The target was a mitochondrial COX assembly protein from the leotiomyceta group of fungi, and the sequence used may represent just one domain of it.

Target sequence: MASTSASADTSATSSSPKKYNLRNPLPLSASQEQEVKQMYYKRVRARCAPEIKAFAECAVNRTVTATWVCRQQRLAMNACMVTHANNREEEDRAREEWFATHEERRRAKEEELKRVEKRRAEVITMMRQDEERRRQQEQGK

The binder was a 73-residue minibinder, starting from this sequence: DIIRRAFRKHMDEAIRILERNGGFKESPKNSEFMKIIAEELKDFFEENAEKDPEESIRKLKTFGKILYQIFIQ

This is the structural model for those sequences.
């Protein structure tokens, strides 16, 4: 008896419902996961930018003792980063934003394709009218 | 605008050297946080370099020292 040694292939869910949300993670390519990761970093940065800037302002004129003199600002910055970087809600929102942006780009491409096809049809109509005028001129000879 | 791009390039190099020397890798989760902080510090120092180009060299040395003090020690 040969037992099937093939492991379940989670990438084979291509016929699954297309309405993925934060609870039903969609398998993404490595480049798509990198894009989500960049959006996540941007969101965490924005959350802690005031604390990071406060530390930088303190440290900019203290080249030797910055880590000690600016300790309160450093601790506040680190606390902010720990709080928001370990926040699954921020990662979920970054993934949600990525999907929203991706859908907008798809719709814009579809509208542009429709516009190109409509323009092509207009050109074909103009070429047919031009051919009809040529035929009429040739009949006059 | 040329000075601004050169200043940014030197800060990017400093971050890359720190990353290569293990400043971010000693603690993988901590290294992500530290890179985020380093990138925000870079933008802060770049904004100040625009106002005073000759101060850019001093601020570049300050940036490198802050990175070394916070992330390696």
């Amino acid at each position: 008896m040969a037992s099937t040694s093939a492991s379940a292939d989670t990438s084979a869910t291509s016929s699954s419902p297309k309405k993925y949300n934060l609870r039903n993670p969609l398998p993404l390519s490595a480049s798509q996961e990198q894009e989500v990761k960049q959006m996540y970093y941007k969101r965490v940065r924005a959350r802690c930018a005031p604390e990071i800037k406060a530390f930088a302002e303190c440290a900019v004129n203290r080249t030797v003792t910055a880590t000690w003199v600016c300790r309160q600002q450093r601790l506040a910055m680190n606390a902010c980063m720990v709080t928001h970087a370990n926040n699954r809600e921020e990662e979920d929102r970054a993934r949600e934003e990525w999907f929203a942006t991706h859908e907008e780009r798809r719709r814009a491409k579809e509208e542009e394709l429709k516009r190109v096809e409509k323009r092509r049809a207009e050109v074909i109509t103009m070429m047919r009218q031009d051919e009809e005028r040529r035929r009429q001129q040739e009949q006059g000879k | 605008d040329i000075i601004r791009r050169a200043f940014r390039k030197h800060m990017d190099e400093a971050i890359r050297i720190l990353e290569r020397n293990g400043g971010f890798k000693e603690s993988p989760k901590n290294s992500e946080f530290m890179k985020i902080i380093a990138e925000e510090l870079k933008d802060f120092f770049e904004e100040n370099a625009e106002k005073d180009p000759e101060e850019s060299i001093r601020k570049l040395k300050t940036f490198g020292k802050i990175l070394y003090q916070i992330f390696i020690q």

The site on the target was mostly helical. It ran from Lys37, Tyr41 and Arg45 past a largely nonpolar stretch around Ile52, Phe55, Ala56 and Val60, through a loop from Asn61 to Val64, and on to Thr67, Met77 and Met81. All structures and outcomes described here were computed, and none was tested by experiment. Substitutions always refer to the binder, and each variant was built on the best design up to that point, the working design.

The first variant, Pro28Arg + Phe33Asn + Phe44Val + Lys65Met, was predicted to perform better against the target than the starting design. The start had no reliable placement on the target, whereas this variant settled onto the site. In the binder's second helix, Asn33 lay against target Ala85 and hydrogen-bonded to Asn86, while Val44 rested on target Lys53 and Ala56. Met65, in the third helix, met target Thr63 and Val64. Arg28 sat near target Lys37, an unpromising pairing of like charges. No single substitution could be credited, and all four were carried into the working design.

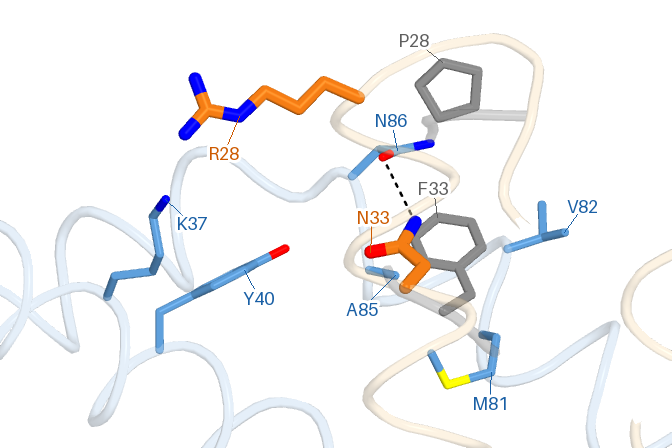
Phe33Asn and Pro28Arg near target Lys37, Ala85 and Asn86, with old side chains in gray, new ones in orange and target residues in blue. The close-ups each come from a single predicted structure, whose polar contacts are dashed; the text follows the consensus of the predictions, so the two can differ.

The predicted affinity of Asn33His + Ile36Ser + Ile37Phe + Glu40Asp trailed far behind that of the working design, and its placement became uncertain. Ile36 had nestled among target Tyr41, Val44, Arg45 and Met81, and Ile37 against target Met77 and Met81. A small, polar serine and a bulky phenylalanine plausibly spoiled that fit, though the groups that had bonded to target Asn86 and Arg45 changed too.

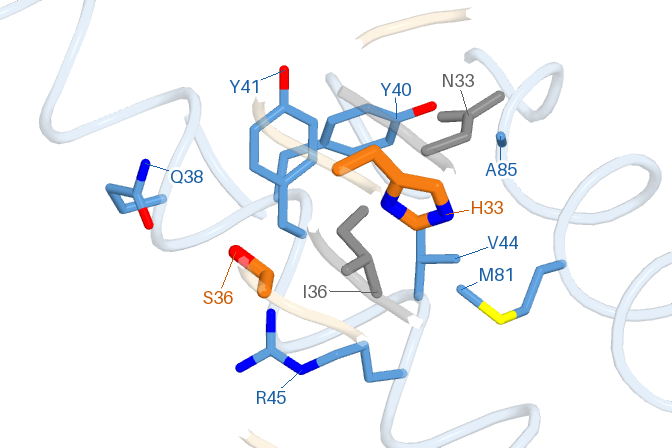
Asn33His and Ile36Ser beside target Tyr41, Val44, Met81 and Ala85.

Versus the working design, Ala14Met + Asn48His + Met65Gln was predicted to bind worse, with no dependable binding mode. Ala14, in the first helix, had made no lasting contact, Asn48 had touched target Val60, and Met65 had covered target Thr63 and Val64. Polar glutamine may have suited that last surface less well than methionine.

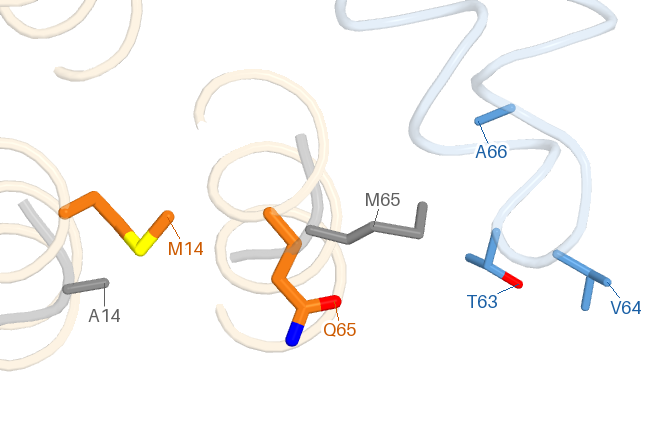
Met65Gln and Ala14Met, shown with target Thr63, Val64 and Ala66.

Arg28His + Leu41His + Asp43Leu + Gln69Leu rendered the binder far less sticky toward the target in the model, which could no longer position it. Leu41 had occupied the nonpolar patch of target Ile52, Phe55 and Ala56, probably a poor home for histidine. The variant also gave up the Asp43 salt bridge to target Arg45 and altered the side chains next to target Lys37 and Thr67.

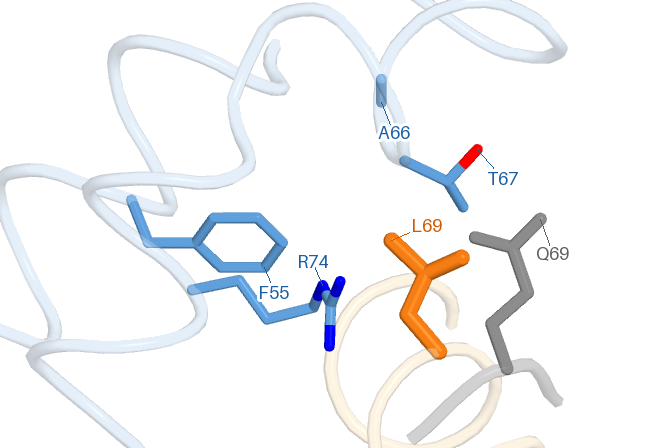
Gln69Leu near target Phe55, Ala66, Thr67 and Arg74.

Applied to the working design, Arg28Gln + Glu40Tyr + Asp43Ser + Met65Ser strongly disfavored predicted binding and left the complex ill defined. Glu40 and Asp43 had both paired with target Arg45, and serine was too short to cover the target loop as Met65 had. Any relief from removing the positive charge near target Lys37 was evidently outweighed.

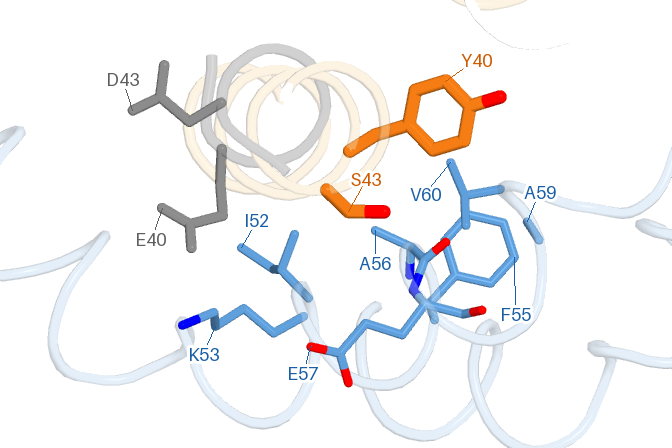
Glu40Tyr and Asp43Ser near target Ile52, Lys53 and Ala56, with the variant laid onto the earlier design's pose.

Once Glu32Lys was made, the binder was expected to grip the target far more loosely, and no clear docking remained. Glu32, in the second helix, had formed a salt bridge with target Lys37 while leaning on target Tyr41. The likeliest explanation was that reversing its charge turned attraction into repulsion.

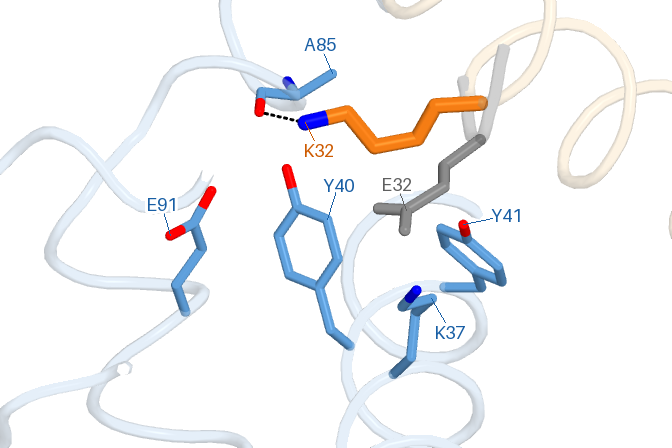
Glu32Lys beside target Lys37, Tyr40 and Tyr41.

The Ile36Gln + Ile37Leu + Glu39Tyr + Asp43Asn form performed far worse in the prediction and had no settled position. Glu39 had only grazed target Arg45, and neutral asparagine could not reproduce the Asp43 salt bridge. A stronger suspect was polar glutamine in place of Ile36, next to target Val44 and Met81, with the neighboring Ile37 reshaped as well.

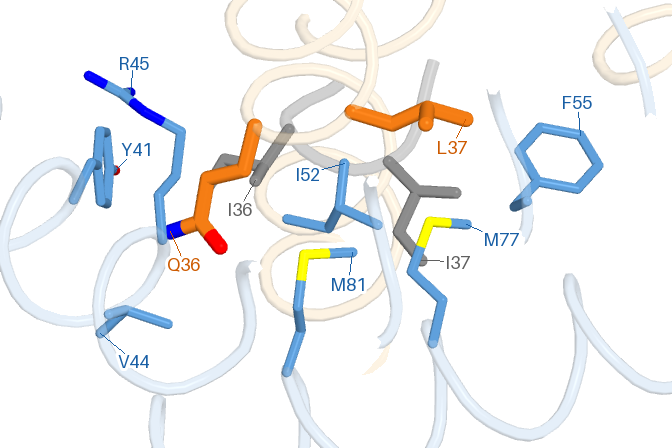
Ile36Gln and Ile37Leu among target Tyr41, Val44, Met77 and Met81.

With Glu40Ala + Phe45Lys + Lys59Leu, computed affinity fell well short of the working design's, and the interface was unresolved. Alanine removed most of the side chain that had reached target Arg45 and Ile52. Lysine put a charge where Phe45 had covered target Val60, and leucine could not make the hydrogen bond from Lys59 to target Asn61. Any of these might have contributed.

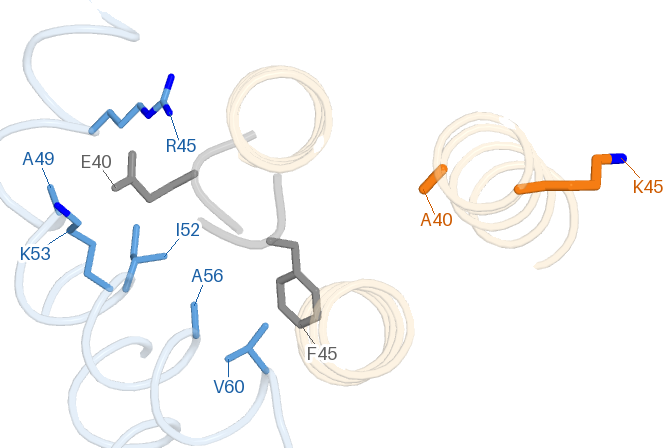
Phe45Lys and Glu40Ala near target Arg45, Ile52 and Val60, with the variant superimposed on the earlier design's pose.

Ile66Met was predicted to bind worse than the working design, and could not be placed with confidence. Ile66, in the third helix, had pressed against target Phe55 and Ala59. Methionine is also nonpolar, so the compact, branched shape of isoleucine probably suited this spot better than a long, flexible chain.

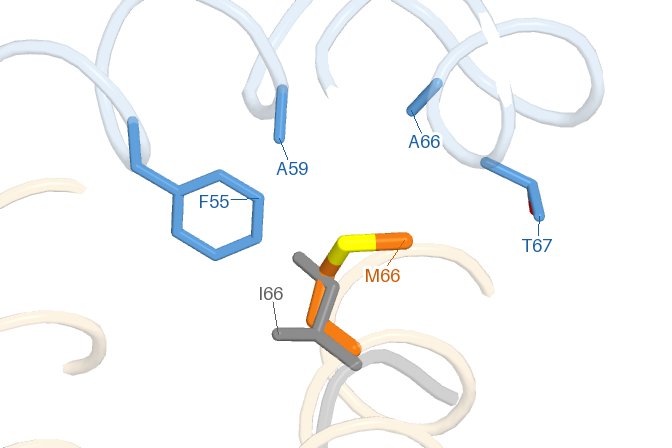
Ile66Met next to target Phe55, Ala59, Ala66 and Thr67.

Leu41Arg made the modelled binder much less sticky, leaving no convincing arrangement of the two proteins. It introduced a long, charged side chain where leucine had met target Ile52, Phe55 and Ala56. Burying a charge there without a partner would be costly, which fitted the earlier variant carrying histidine at this position.

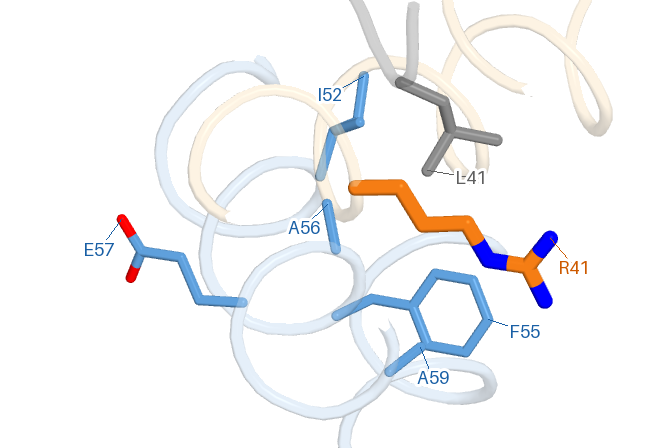
Leu41Arg against target Ile52, Phe55 and Ala56, with the variant laid onto the earlier design's pose.

Glu40Asp + Asp43Glu + Phe45Met + Ile70Val heavily disfavored binding in the calculation, and the binder's position was again unclear. Each substitution was conservative. The acids facing target Arg45 kept their charge but changed length, Phe45 lost its ring over target Val60, and Ile70, barely reaching target Phe55 and Met77, was shortened. Small mismatches may have added up, but the contacts did not identify a cause.

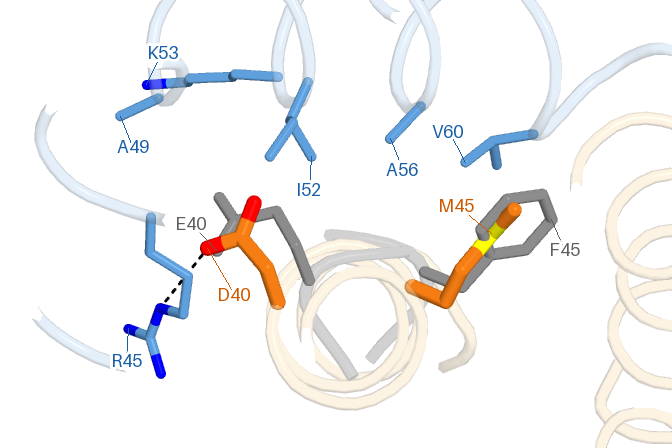
Glu40Asp and Phe45Met near target Arg45, Ile52 and Val60.

With Asn48His alone, the binder was expected to grip the target more tightly than the working design did. Histidine kept the contact with target Val60 and added a hydrogen bond to target Glu57, plausibly because its ring offers both surface and a hydrogen-bond donor. Along the same helix, Ile37 now reached target Ile52, Glu40 reached target Ala49 and Val44 reached target Glu57. His48 joined the working design, and its earlier poor showing appeared to reflect the substitutions accompanying it.

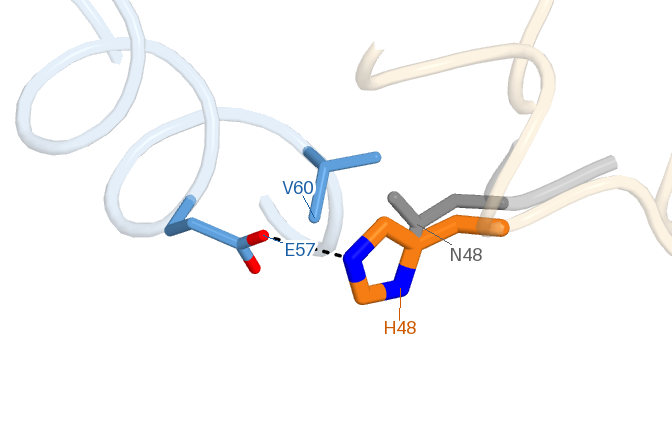
Asn48His beside target Glu57 and Val60.

Against the target, the Leu41Thr form was predicted to perform worse than the new working design. Leucine had touched target Phe55 and Ala56, whereas threonine reached only Ala56. Binder Phe63 gained contacts with target Phe55, Ala56 and Ala59, but the Asp43 salt bridge to target Arg45 was lost, as were the hydrogen bonds from His48 to target Glu57 and from Thr62 to the backbone of target Arg62. A smaller, more polar residue seemed to have shifted the interface.

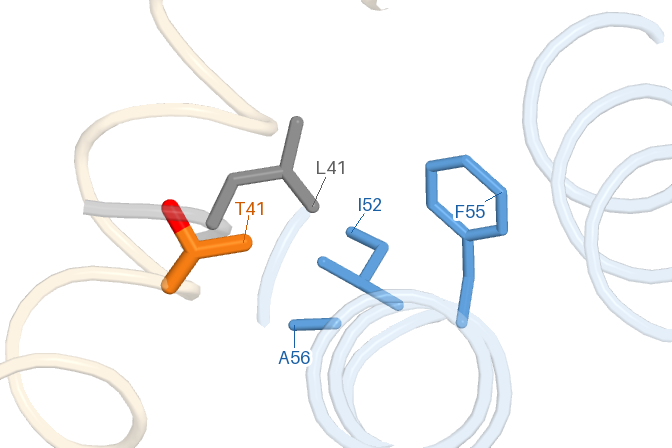
Leu41Thr facing target Ile52, Phe55 and Ala56.

The predicted affinity of Glu39Arg + Glu40Ile + Val44Thr + Lys59Asp lagged far behind the working design's, with no trustworthy docking. Arginine brought a positive charge near target Arg45, and Glu40's salt bridges to target Arg45 and Lys53 were removed. Threonine added a hydroxyl where Val44 had rested on target Ala56, and aspartate replaced the lysine bonded to target Asn61. Their effects could not be separated.

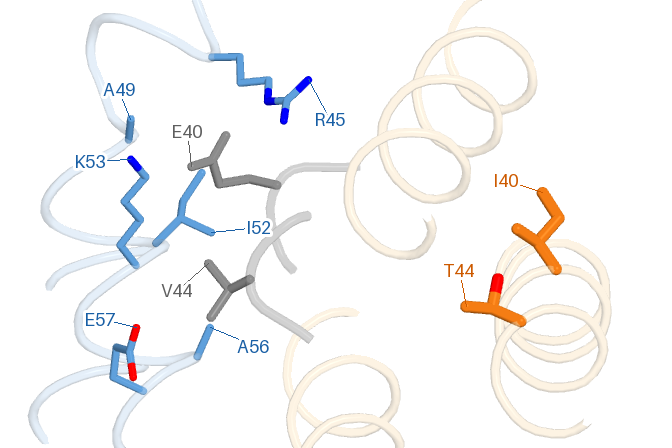
Glu40Ile and Val44Thr near target Arg45, Lys53 and Ala56, with the variant superimposed on the earlier design's pose.

Compared with the working design, Ile36Tyr was predicted to bind far worse. Tyrosine still touched target Tyr41 and Arg45, but no longer met target Val44 and Met81, suggesting that the ring could not enter the recess isoleucine had filled. Glu32 gained a hydrogen bond to target Tyr41, while Glu40 left target Ala49 and His48 lost its bond to target Glu57. Together with the serine and glutamine variants, this pointed to a need for a medium-sized aliphatic residue.

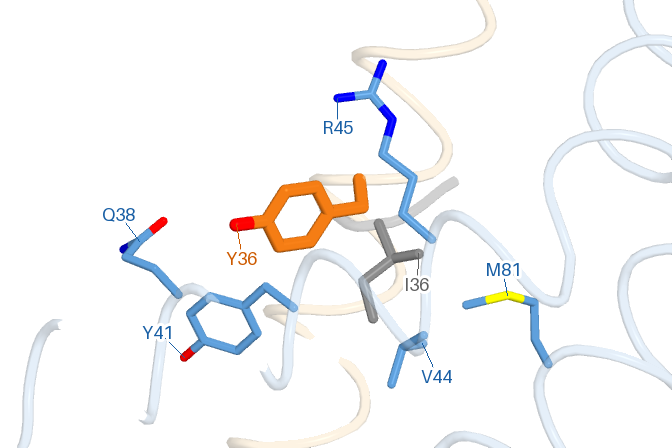
Ile36Tyr among target Tyr41, Val44, Arg45 and Met81.

Leu41Val left the modelled binder about as sticky as before, and the working design kept its leucine. Like threonine, valine touched target Ala56 but not Phe55. Since those two side chains are nearly the same shape, threonine's penalty probably came from its hydroxyl more than its size. Nonpolar character appeared to matter more here than reaching target Phe55.

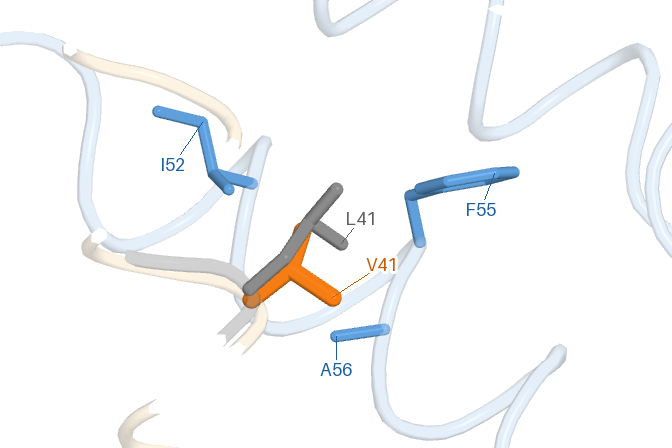
Leu41Val facing target Ile52, Phe55 and Ala56.

Applied together, Glu32Arg + Val44Ser + Ile70Pro strongly disfavored predicted binding, and no reliable complex emerged. Arginine repeated the charge reversal next to target Lys37. Serine offered less nonpolar surface than Val44 had to target Lys53, Ala56 and Glu57, and proline may have distorted the third helix where Ile70 had touched target Phe55.

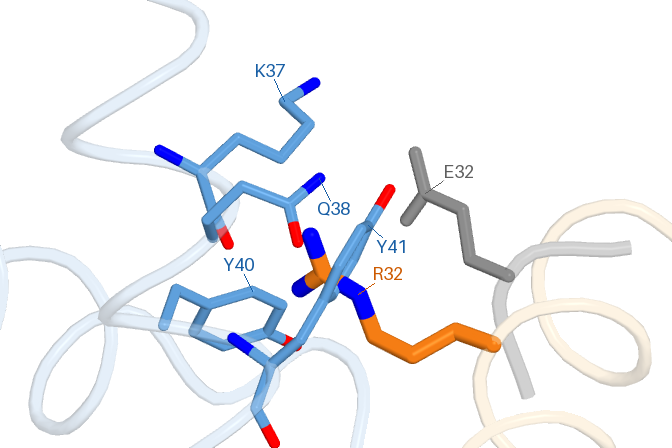
Glu32Arg near target Lys37 and Tyr41, with the variant laid onto the earlier design's pose.

Once Ala14Met + Glu39Pro + Glu40Leu were in place, the binder was expected to hold the target more tightly than the working design did. Leu40 lay against target Arg45, Ala49 and Ile52, keeping much of glutamate's footprint without its salt bridges. Pro39 rested on target Arg45, whose hydrogen bonding moved from the binder backbone at position 39 to that of Lys35 and Ile36. Lys35 also met target Tyr41, while Met14 made no lasting contact.

The predicted gain came despite losing the Asp43 salt bridge, the His48 hydrogen bond and the contact between Val44 and target Lys53, so none of these was indispensable. Nonpolar packing around target Arg45 may have compensated, though no substitution was isolated, and isoleucine at 40 had fared badly in different company. All three were carried forward.

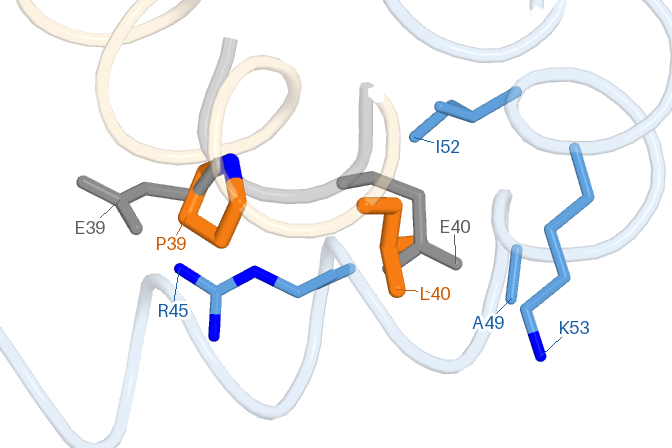
Glu40Leu and Glu39Pro beside target Arg45, Ala49, Ile52 and Lys53.

The Glu32Gln + Asn33Val + Pro39Glu + Gln69Ser form was predicted to perform far worse than that working design, and its placement was uncertain. Glu32 had by then been lying on target Tyr41 near the like-charged target Glu91, so neutralizing it was not obviously harmful. Valine changed the contact with target Met81, glutamate replaced the proline on target Arg45, and serine was probably too short for Gln69's hydrogen bond to target Thr67.

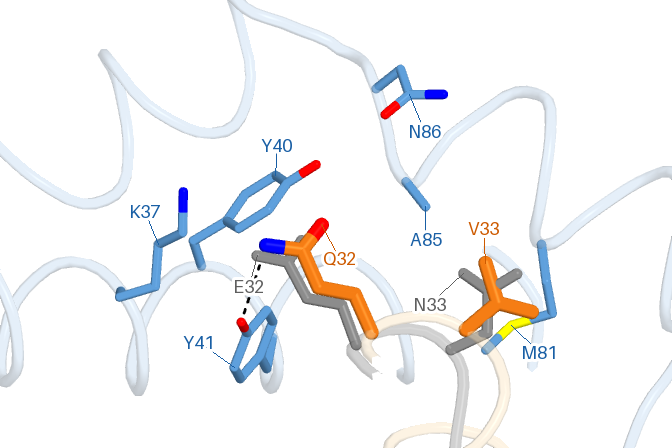
Glu32Gln and Asn33Val near target Tyr41, Met81 and Ala85.

The best design overall therefore carried Ala14Met + Pro28Arg + Phe33Asn + Glu39Pro + Glu40Leu + Phe44Val + Asn48His + Lys65Met. It was predicted to bind far better than the start, through a confidently modelled interface.

Final sequence: DIIRRAFRKHMDEMIRILERNGGFKESRKNSENMKIIAPLLKDVFEEHAEKDPEESIRKLKTFGMILYQIFIQ

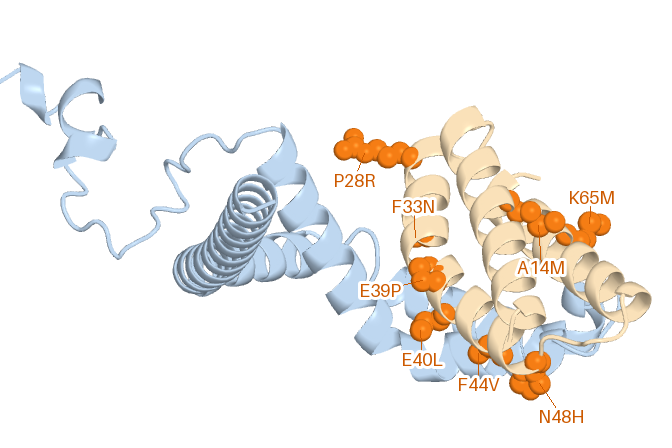
The whole final complex, with the target in pale blue, the binder in pale orange and side chains that differ from the start as orange spheres.

For this target, the predictions favored a largely nonpolar face on the binder's second helix, supported by the third. The clearest preferences were isoleucine at 36, among target Tyr41, Val44 and Met81, leucine or valine at 41 over target Ala56, and isoleucine at 66 against target Phe55. Histidine at 48, near target Val60 and Glu57, was favored over asparagine.

Other preferences rested on combined substitutions and were less certain. These were Pro39 and Leu40 around target Arg45, Ile37 on target Met77 and Met81, Val44 on target Ala56, Phe45 on target Val60, and Met65 on target Val64. Lys59 and Gln69 supplied hydrogen bonds to target Asn61 and Thr67. The predictions argued against a positive charge at 32, polar or charged residues at 41, an aromatic or polar residue at 36, and methionine at 66. Salt bridges to target Arg45 appeared replaceable when nonpolar packing and backbone hydrogen bonds took their place.